Mutating a minibinder against the head closure knob

The target is a protein known as the head closure knob, and the sequence used here may represent just one domain of it. Its binding site lies mostly on strands, with a short stretch of loop, and mixes hydrophobic, polar and charged side chains.

Target sequence: MYKDKVTIKRSQIVLLEDGSDKYNLAEIYVDIPCKLSQNNRSILSDKNDRATSISEDYILTLSPNYELKPNDVAIITTNLNQKLILDIIKPFKYPTHMEVSVRKKSDA

The starting binder is a 78-residue minibinder with four helices: SARARRRDIVQYLEMYMNGGLSFAQRQVIKQELLEAQPEGARRTLRRRLRAASRGEQRAIMREKLEEFRRELAREANQ

A model of the two together, with the target as the first chain:
């Protein structure tokens, strides 16, 4: 049932020839099968949610054989070709699958 | 395909303009935009983005969004 795809990028800092730092995101995995599910909208029932920020939390489900880390970035292509870019919060491995909390961070 | 890639870039740039992205998410969009450029234009755009304030970077992203939208519109009419 994994009809979505995800590409995982991980941060690194690379020194450039001019001596400055380049914040680079290395591709760790490309287009791996996954399922993206949206969490409940409980974050929208509070007065704090109304106008300032809404964190859209998702669950990314995929094979437990992949190694994802907090602060990785997930580029997701849904089976309808919708693109999302989400931050990896915390992976949880189970024997048959992995569930990963992912978030679109809102600016205040 | 090149058309599909331009559609992806438009979606990423729209996300950028809507705001609410983390630093890492913004860097992903910049990286995708740069990789979609021809080699010479890529270097020029990279320098322009590096020299720009965050507000100027937003203006550059808006400029590129309009550019890609026009390209997609021209392709739809062919």

All structures and effects on binding described here are inferred by computation, and none has been measured. Each design is made from, and compared with, the parent sequence, meaning the best one up to that point.

Q: What does V28W, in binder helix 2, do?

A: Predicted binding is greatly reduced. Val28 nestles among target Leu25, Val73, Ile75 and Ile85, whereas the tryptophan design cannot be placed reliably on the target. The large indole probably does not fit where valine meets this hydrophobic patch.

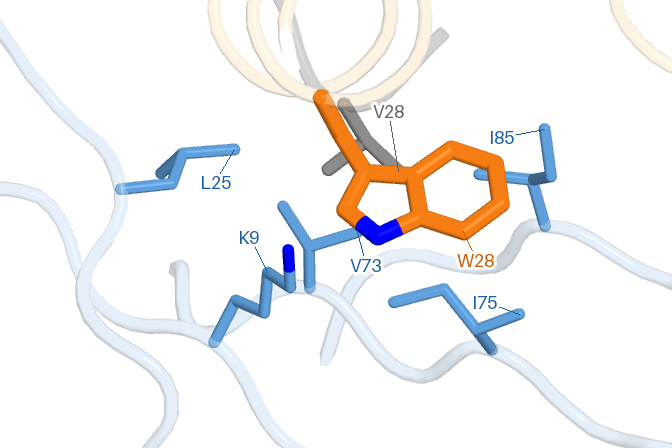
V28W is shown with the old side chain in gray, the new one in orange, and target Lys9, Leu25, Val73, Ile75 and Ile85 in blue. Throughout, dashed lines are the polar contacts of just the one model drawn; a bond that most other predictions lack is treated as absent in the text.

Q: How does Q27Y, one position earlier, fare?

A: Predicted binding is essentially unchanged, so Gln27 stays. Glutamine rests against target Tyr23. Tyrosine keeps that contact, hydrogen-bonds to the Tyr23 backbone and reaches target Leu25. However, binder Val28 loses target Leu25 and Val73, and binder Ser22 loses target Lys105, which may cancel the gains.

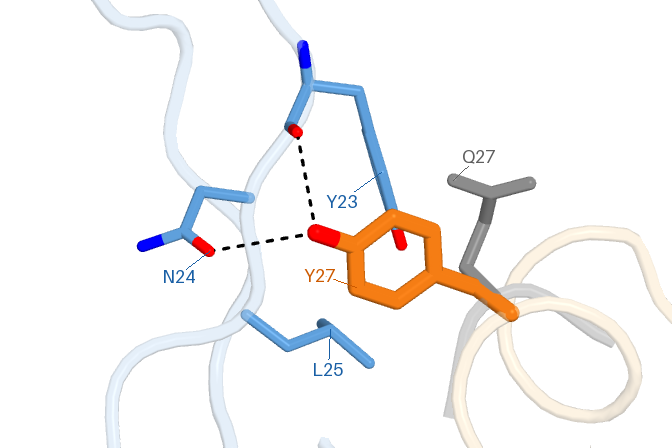
Q27Y is shown with target Tyr23, Asn24 and Leu25.

Q: What follows from Y12L, in helix 1?

A: The design ranks worse and is dropped. Tyr12 lies against target Ile75, Lys83 and Ile85, while the leucine design has no dependable bound arrangement. Leucine's branched shape may suit this spot poorly, but there are no new contacts to confirm that.

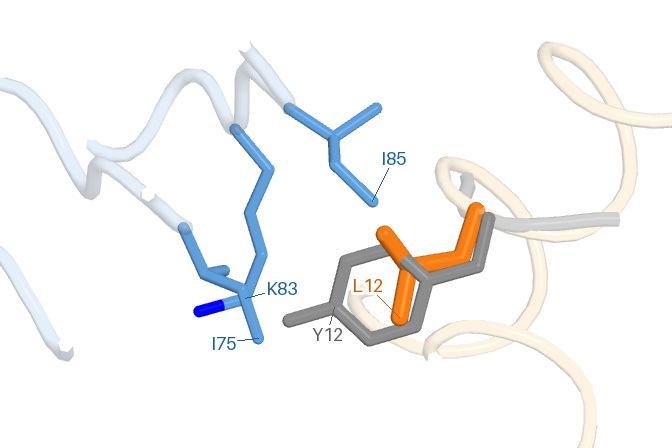
Y12L is shown with target Ile75, Lys83 and Ile85.

Q: And M15I, a turn further along?

A: Predicted binding is improved, and this becomes the parent sequence. Met15 contacts target Lys83 and Ile85, while Ile15 here keeps only Lys83. Binder Arg54 also loses its salt bridge to target Asp107, and binder Glu32 comes near the similarly charged target Glu27. These contacts do not explain the gain.

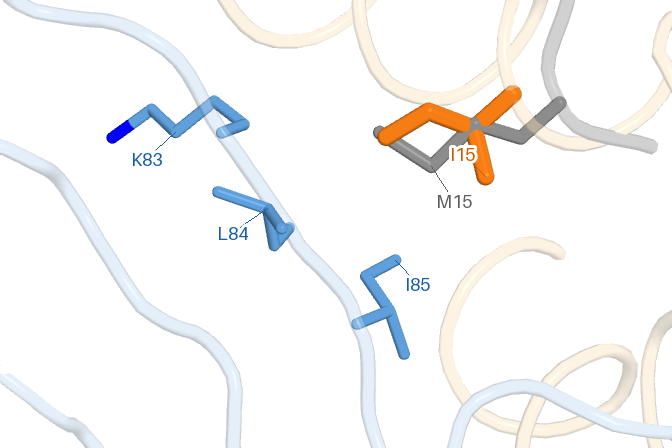
M15I is shown with target Lys83, Leu84 and Ile85.

Q: What is the effect of Q11Y, also in helix 1?

A: Predicted affinity is much lower. Gln11 hydrogen-bonds to the backbone of target Asn81 and Lys83 and leans on Lys83. With tyrosine, the binder's placement becomes uncertain, plausibly because a bulky ring cannot reproduce the bonds that a slim amide makes to a strand.

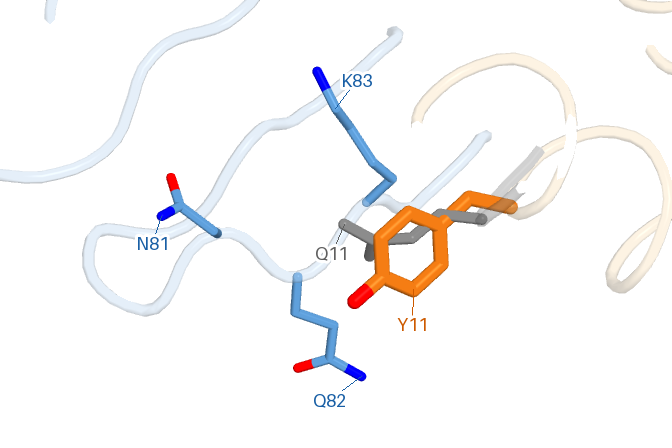
Q11Y is shown with target Asn81, Gln82 and Lys83.

Q: How does R70A, in helix 4, compare?

A: It ranks about level with the parent sequence and is not kept. Neither arginine nor alanine has a lasting contact with the target here. Binder Gln25 loses its hydrogen bond to the backbone of target Arg103, at no evident cost.

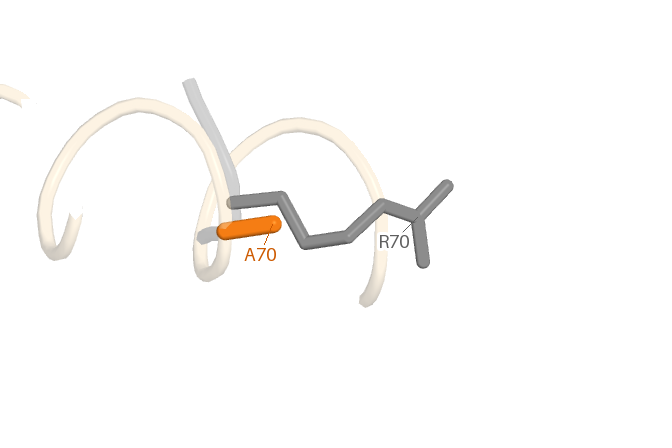
R70A is shown with no target residue near enough to draw.

Q: What happens with Y12G, in helix 1?

A: The calculation favors it, and Gly12 joins Ile15 in the parent sequence. Tyrosine's contacts with target Ile75, Lys83 and Ile85 shrink to a faint brush with Lys83. Meanwhile, binder Glu32 switches its salt bridge from target Lys9 to Lys83 and is no longer close to target Glu27. Removing the side chain may make room for this charge pairing in a way that leucine does not.

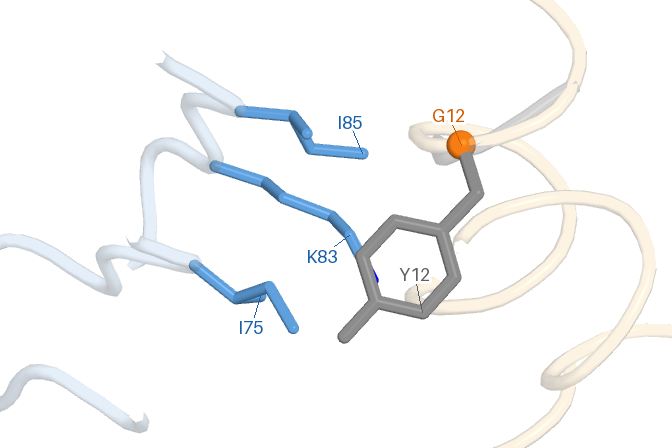
Y12G is shown with target Ile75, Lys83 and Ile85.

Q: What about L21G, in the loop between helices 1 and 2?

A: This is predicted to weaken binding sharply. Leu21 only grazes target Lys104 and Lys105, and glycine grazes Lys105 and Asp107, so the contacts hardly account for the loss. One possibility is that glycine loosens the loop that positions both helices.

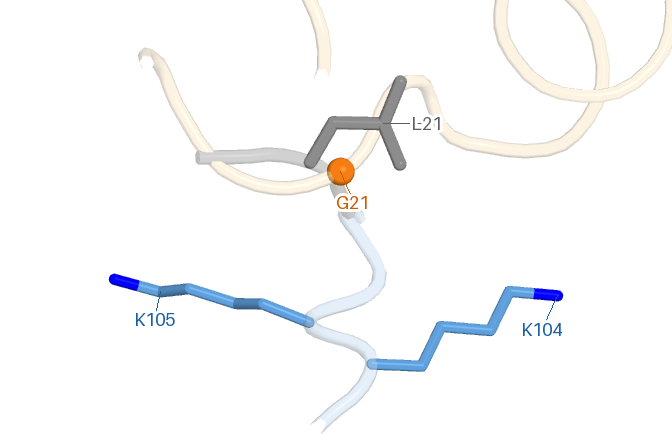
L21G is shown with target Lys104 and Lys105.

Q: Where does Q31K, in helix 2, rank?

A: It ranks worse than the parent sequence. Gln31 hydrogen-bonds to target Lys9. Lysine bonds to the backbone of target Leu25 but brings a positive charge close to Lys9, probably replacing an attraction with a repulsion.

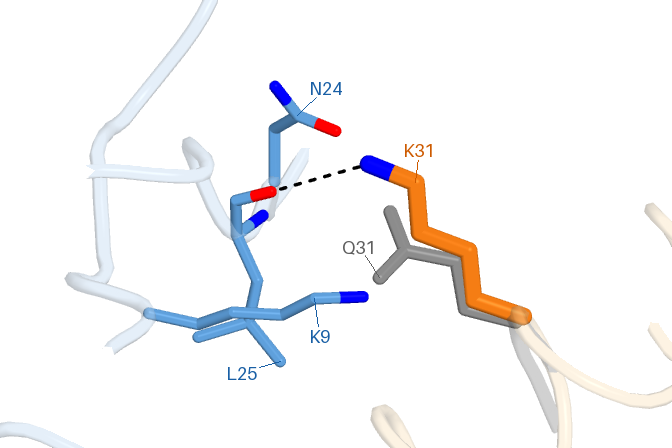
Q31K is shown with target Lys9, Asn24 and Leu25.

Q: What does Q31L do at the same position?

A: It is strongly disfavored by the calculation, so Gln31 remains. Leucine settles against target Leu25, but its side chain cannot hydrogen-bond to Lys9 or to the backbone. Together, the two substitutions suggest that polar bonding matters more here than added hydrophobic contact.

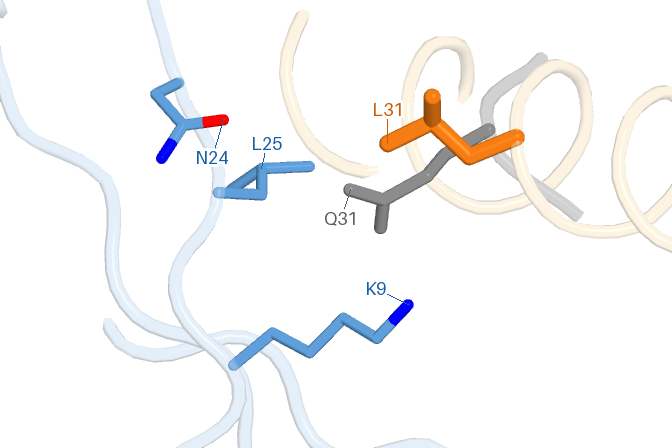
Q31L is shown with target Lys9, Asn24 and Leu25.

Q: What comes of A24L, early in helix 2?

A: Predicted affinity is about the same, and the mutation is set aside. Ala24 skims target Tyr23, Leu25 and Val73. Leucine makes fuller contact with Tyr23 and Val73, so there seems to be room for it, though filling that room brings no clear benefit.

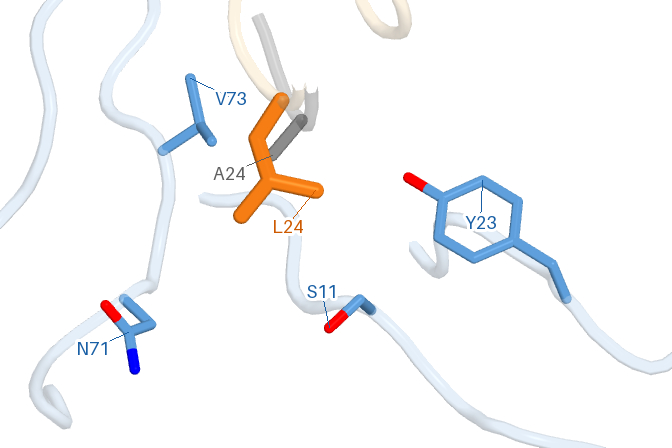
A24L is shown with target Ser11, Tyr23, Asn71 and Val73.

Q: How does R50W, in helix 3, turn out?

A: Predicted binding is roughly unchanged, and Arg50 stays. Arginine lies against target Asp21 and forms a salt bridge with it, whereas tryptophan only just reaches target Ser20. That outlying salt bridge appears to contribute little.

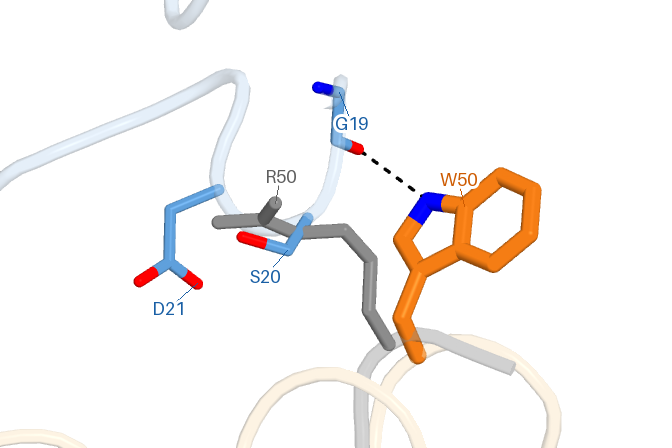
R50W is shown with target Gly19, Ser20 and Asp21.

Q: What is the result of A24G, in helix 2?

A: The ranking hardly moves, so alanine is retained. Glycine keeps alanine's light contact with target Leu25 and Val73 and loses that with Tyr23. Since glycine, alanine and leucine fare alike, this position seems to carry little of the interface.

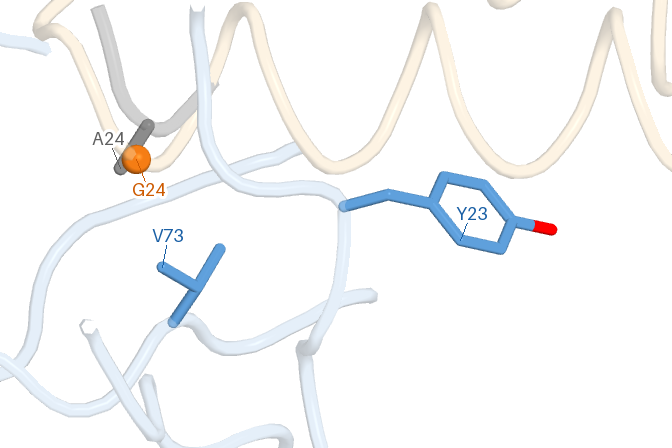
A24G is shown with target Tyr23 and Val73.

Q: What happens when Q11R in helix 1 is combined with A24F and Q25S in helix 2?

A: The design ranks far worse, and none of the three is kept. In the parent sequence, Gln11 bonds to the backbone of target Asn81 and Lys83, and Ala24 makes only glancing contacts. Gln25 lies across target Ile85 and Asp87, hydrogen-bonding to Asp87 and the Arg103 backbone. The mutant gives no trustworthy complex. Losing the glutamines' bonds is a plausible cause, but the effect cannot be assigned to any one mutation.

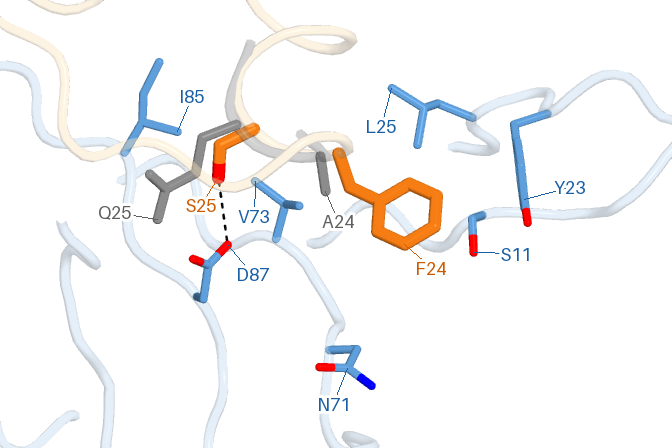
Q25S and A24F are shown with target residues including Tyr23, Leu25, Val73, Ile85 and Asp87.

Q: How does N18E, in helix 1, fare?

A: Predicted affinity is higher, and Glu18 enters the parent sequence. Asn18 scarcely reaches target Lys104, whereas glutamate forms a salt bridge with it. The longer, negatively charged side chain likely suits this lysine-bearing part of the site.

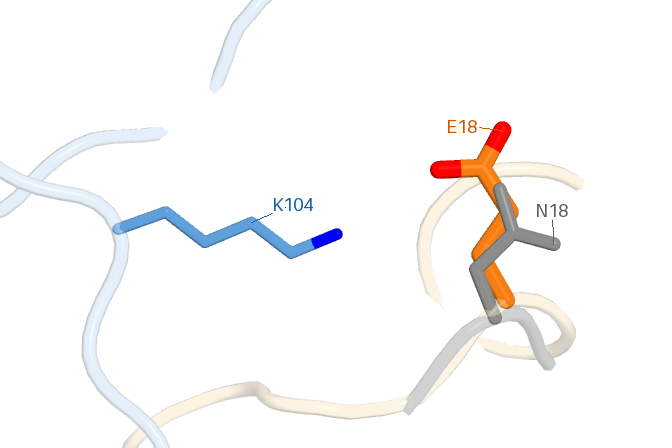
N18E is shown with target Lys104.

Q: What do Y16W, K30I and E71V, in helices 1, 2 and 4, do together?

A: They are predicted to strengthen binding, and all three are carried forward. None of these positions contacts the target consistently, before or after, so the interface offers no direct explanation. The more hydrophobic side chains might help the binder's own helices fit together, but their separate contributions are unknown.

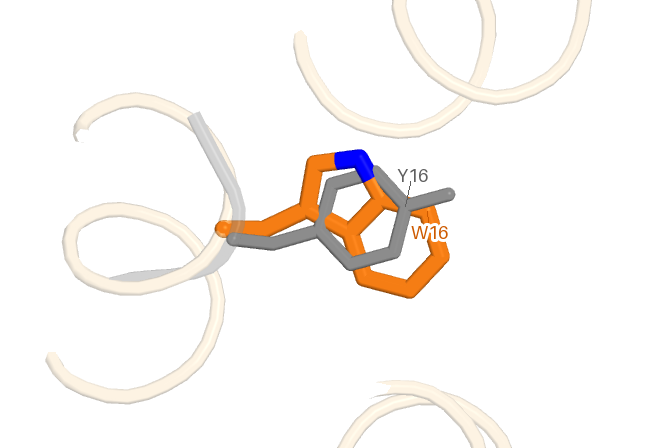
Y16W is shown with no target residue near enough to draw.

This last design is the best overall. It carries Y12G, M15I, Y16W, N18E, K30I and E71V, ranks far better than the starting binder, and has a confidently predicted interface.

Final sequence: SARARRRDIVQGLEIWMEGGLSFAQRQVIIQELLEAQPEGARRTLRRRLRAASRGEQRAIMREKLEEFRRVLAREANQ

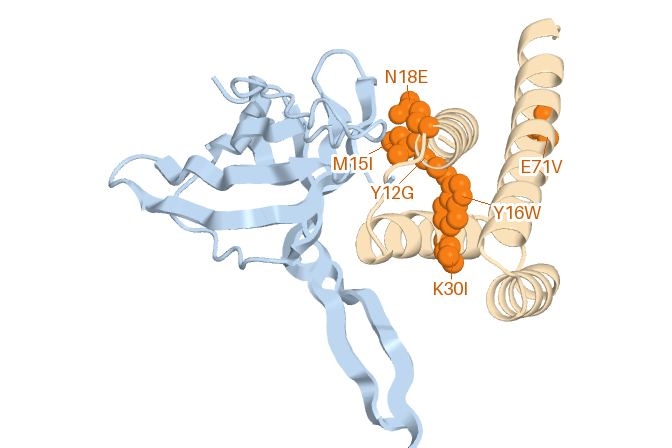
The final complex is shown with the target in pale blue, the binder in pale orange, and side chains that differ from the start as orange spheres.

Against this target, the predictions favor a compact hydrophobic center on binder helix 2. Val28 covers target Leu25, Val73, Ile75 and Ile85, supported by binder Ile29 against Ile85 and by binder Phe23 and Gln27 against target Tyr23.

Around that center they favor hydrogen-bonding glutamines: binder Gln11 to the backbone of target Asn81 and Lys83, and binder Gln31 to target Lys9 and the Leu25 backbone. Binder Gln25 and Ser22 both bond to target Asp87, though neither is tested alone. Acidic side chains meet the target's lysines, with binder Asp8 and Glu32 at Lys83 and binder Glu18 at Lys104.

The calculation also prefers binder Gly12 to tyrosine or leucine, and Ile15, which contacts target Lys83 and Ile85 in the final model, to methionine. It favors Trp16, Ile30 and Val71 as a group and is largely indifferent to the single mutations tried at binder positions 24, 27, 50 and 70. The predictions argue against tryptophan at 28, tyrosine at 11, lysine or leucine at 31, and glycine in place of the loop's Leu21.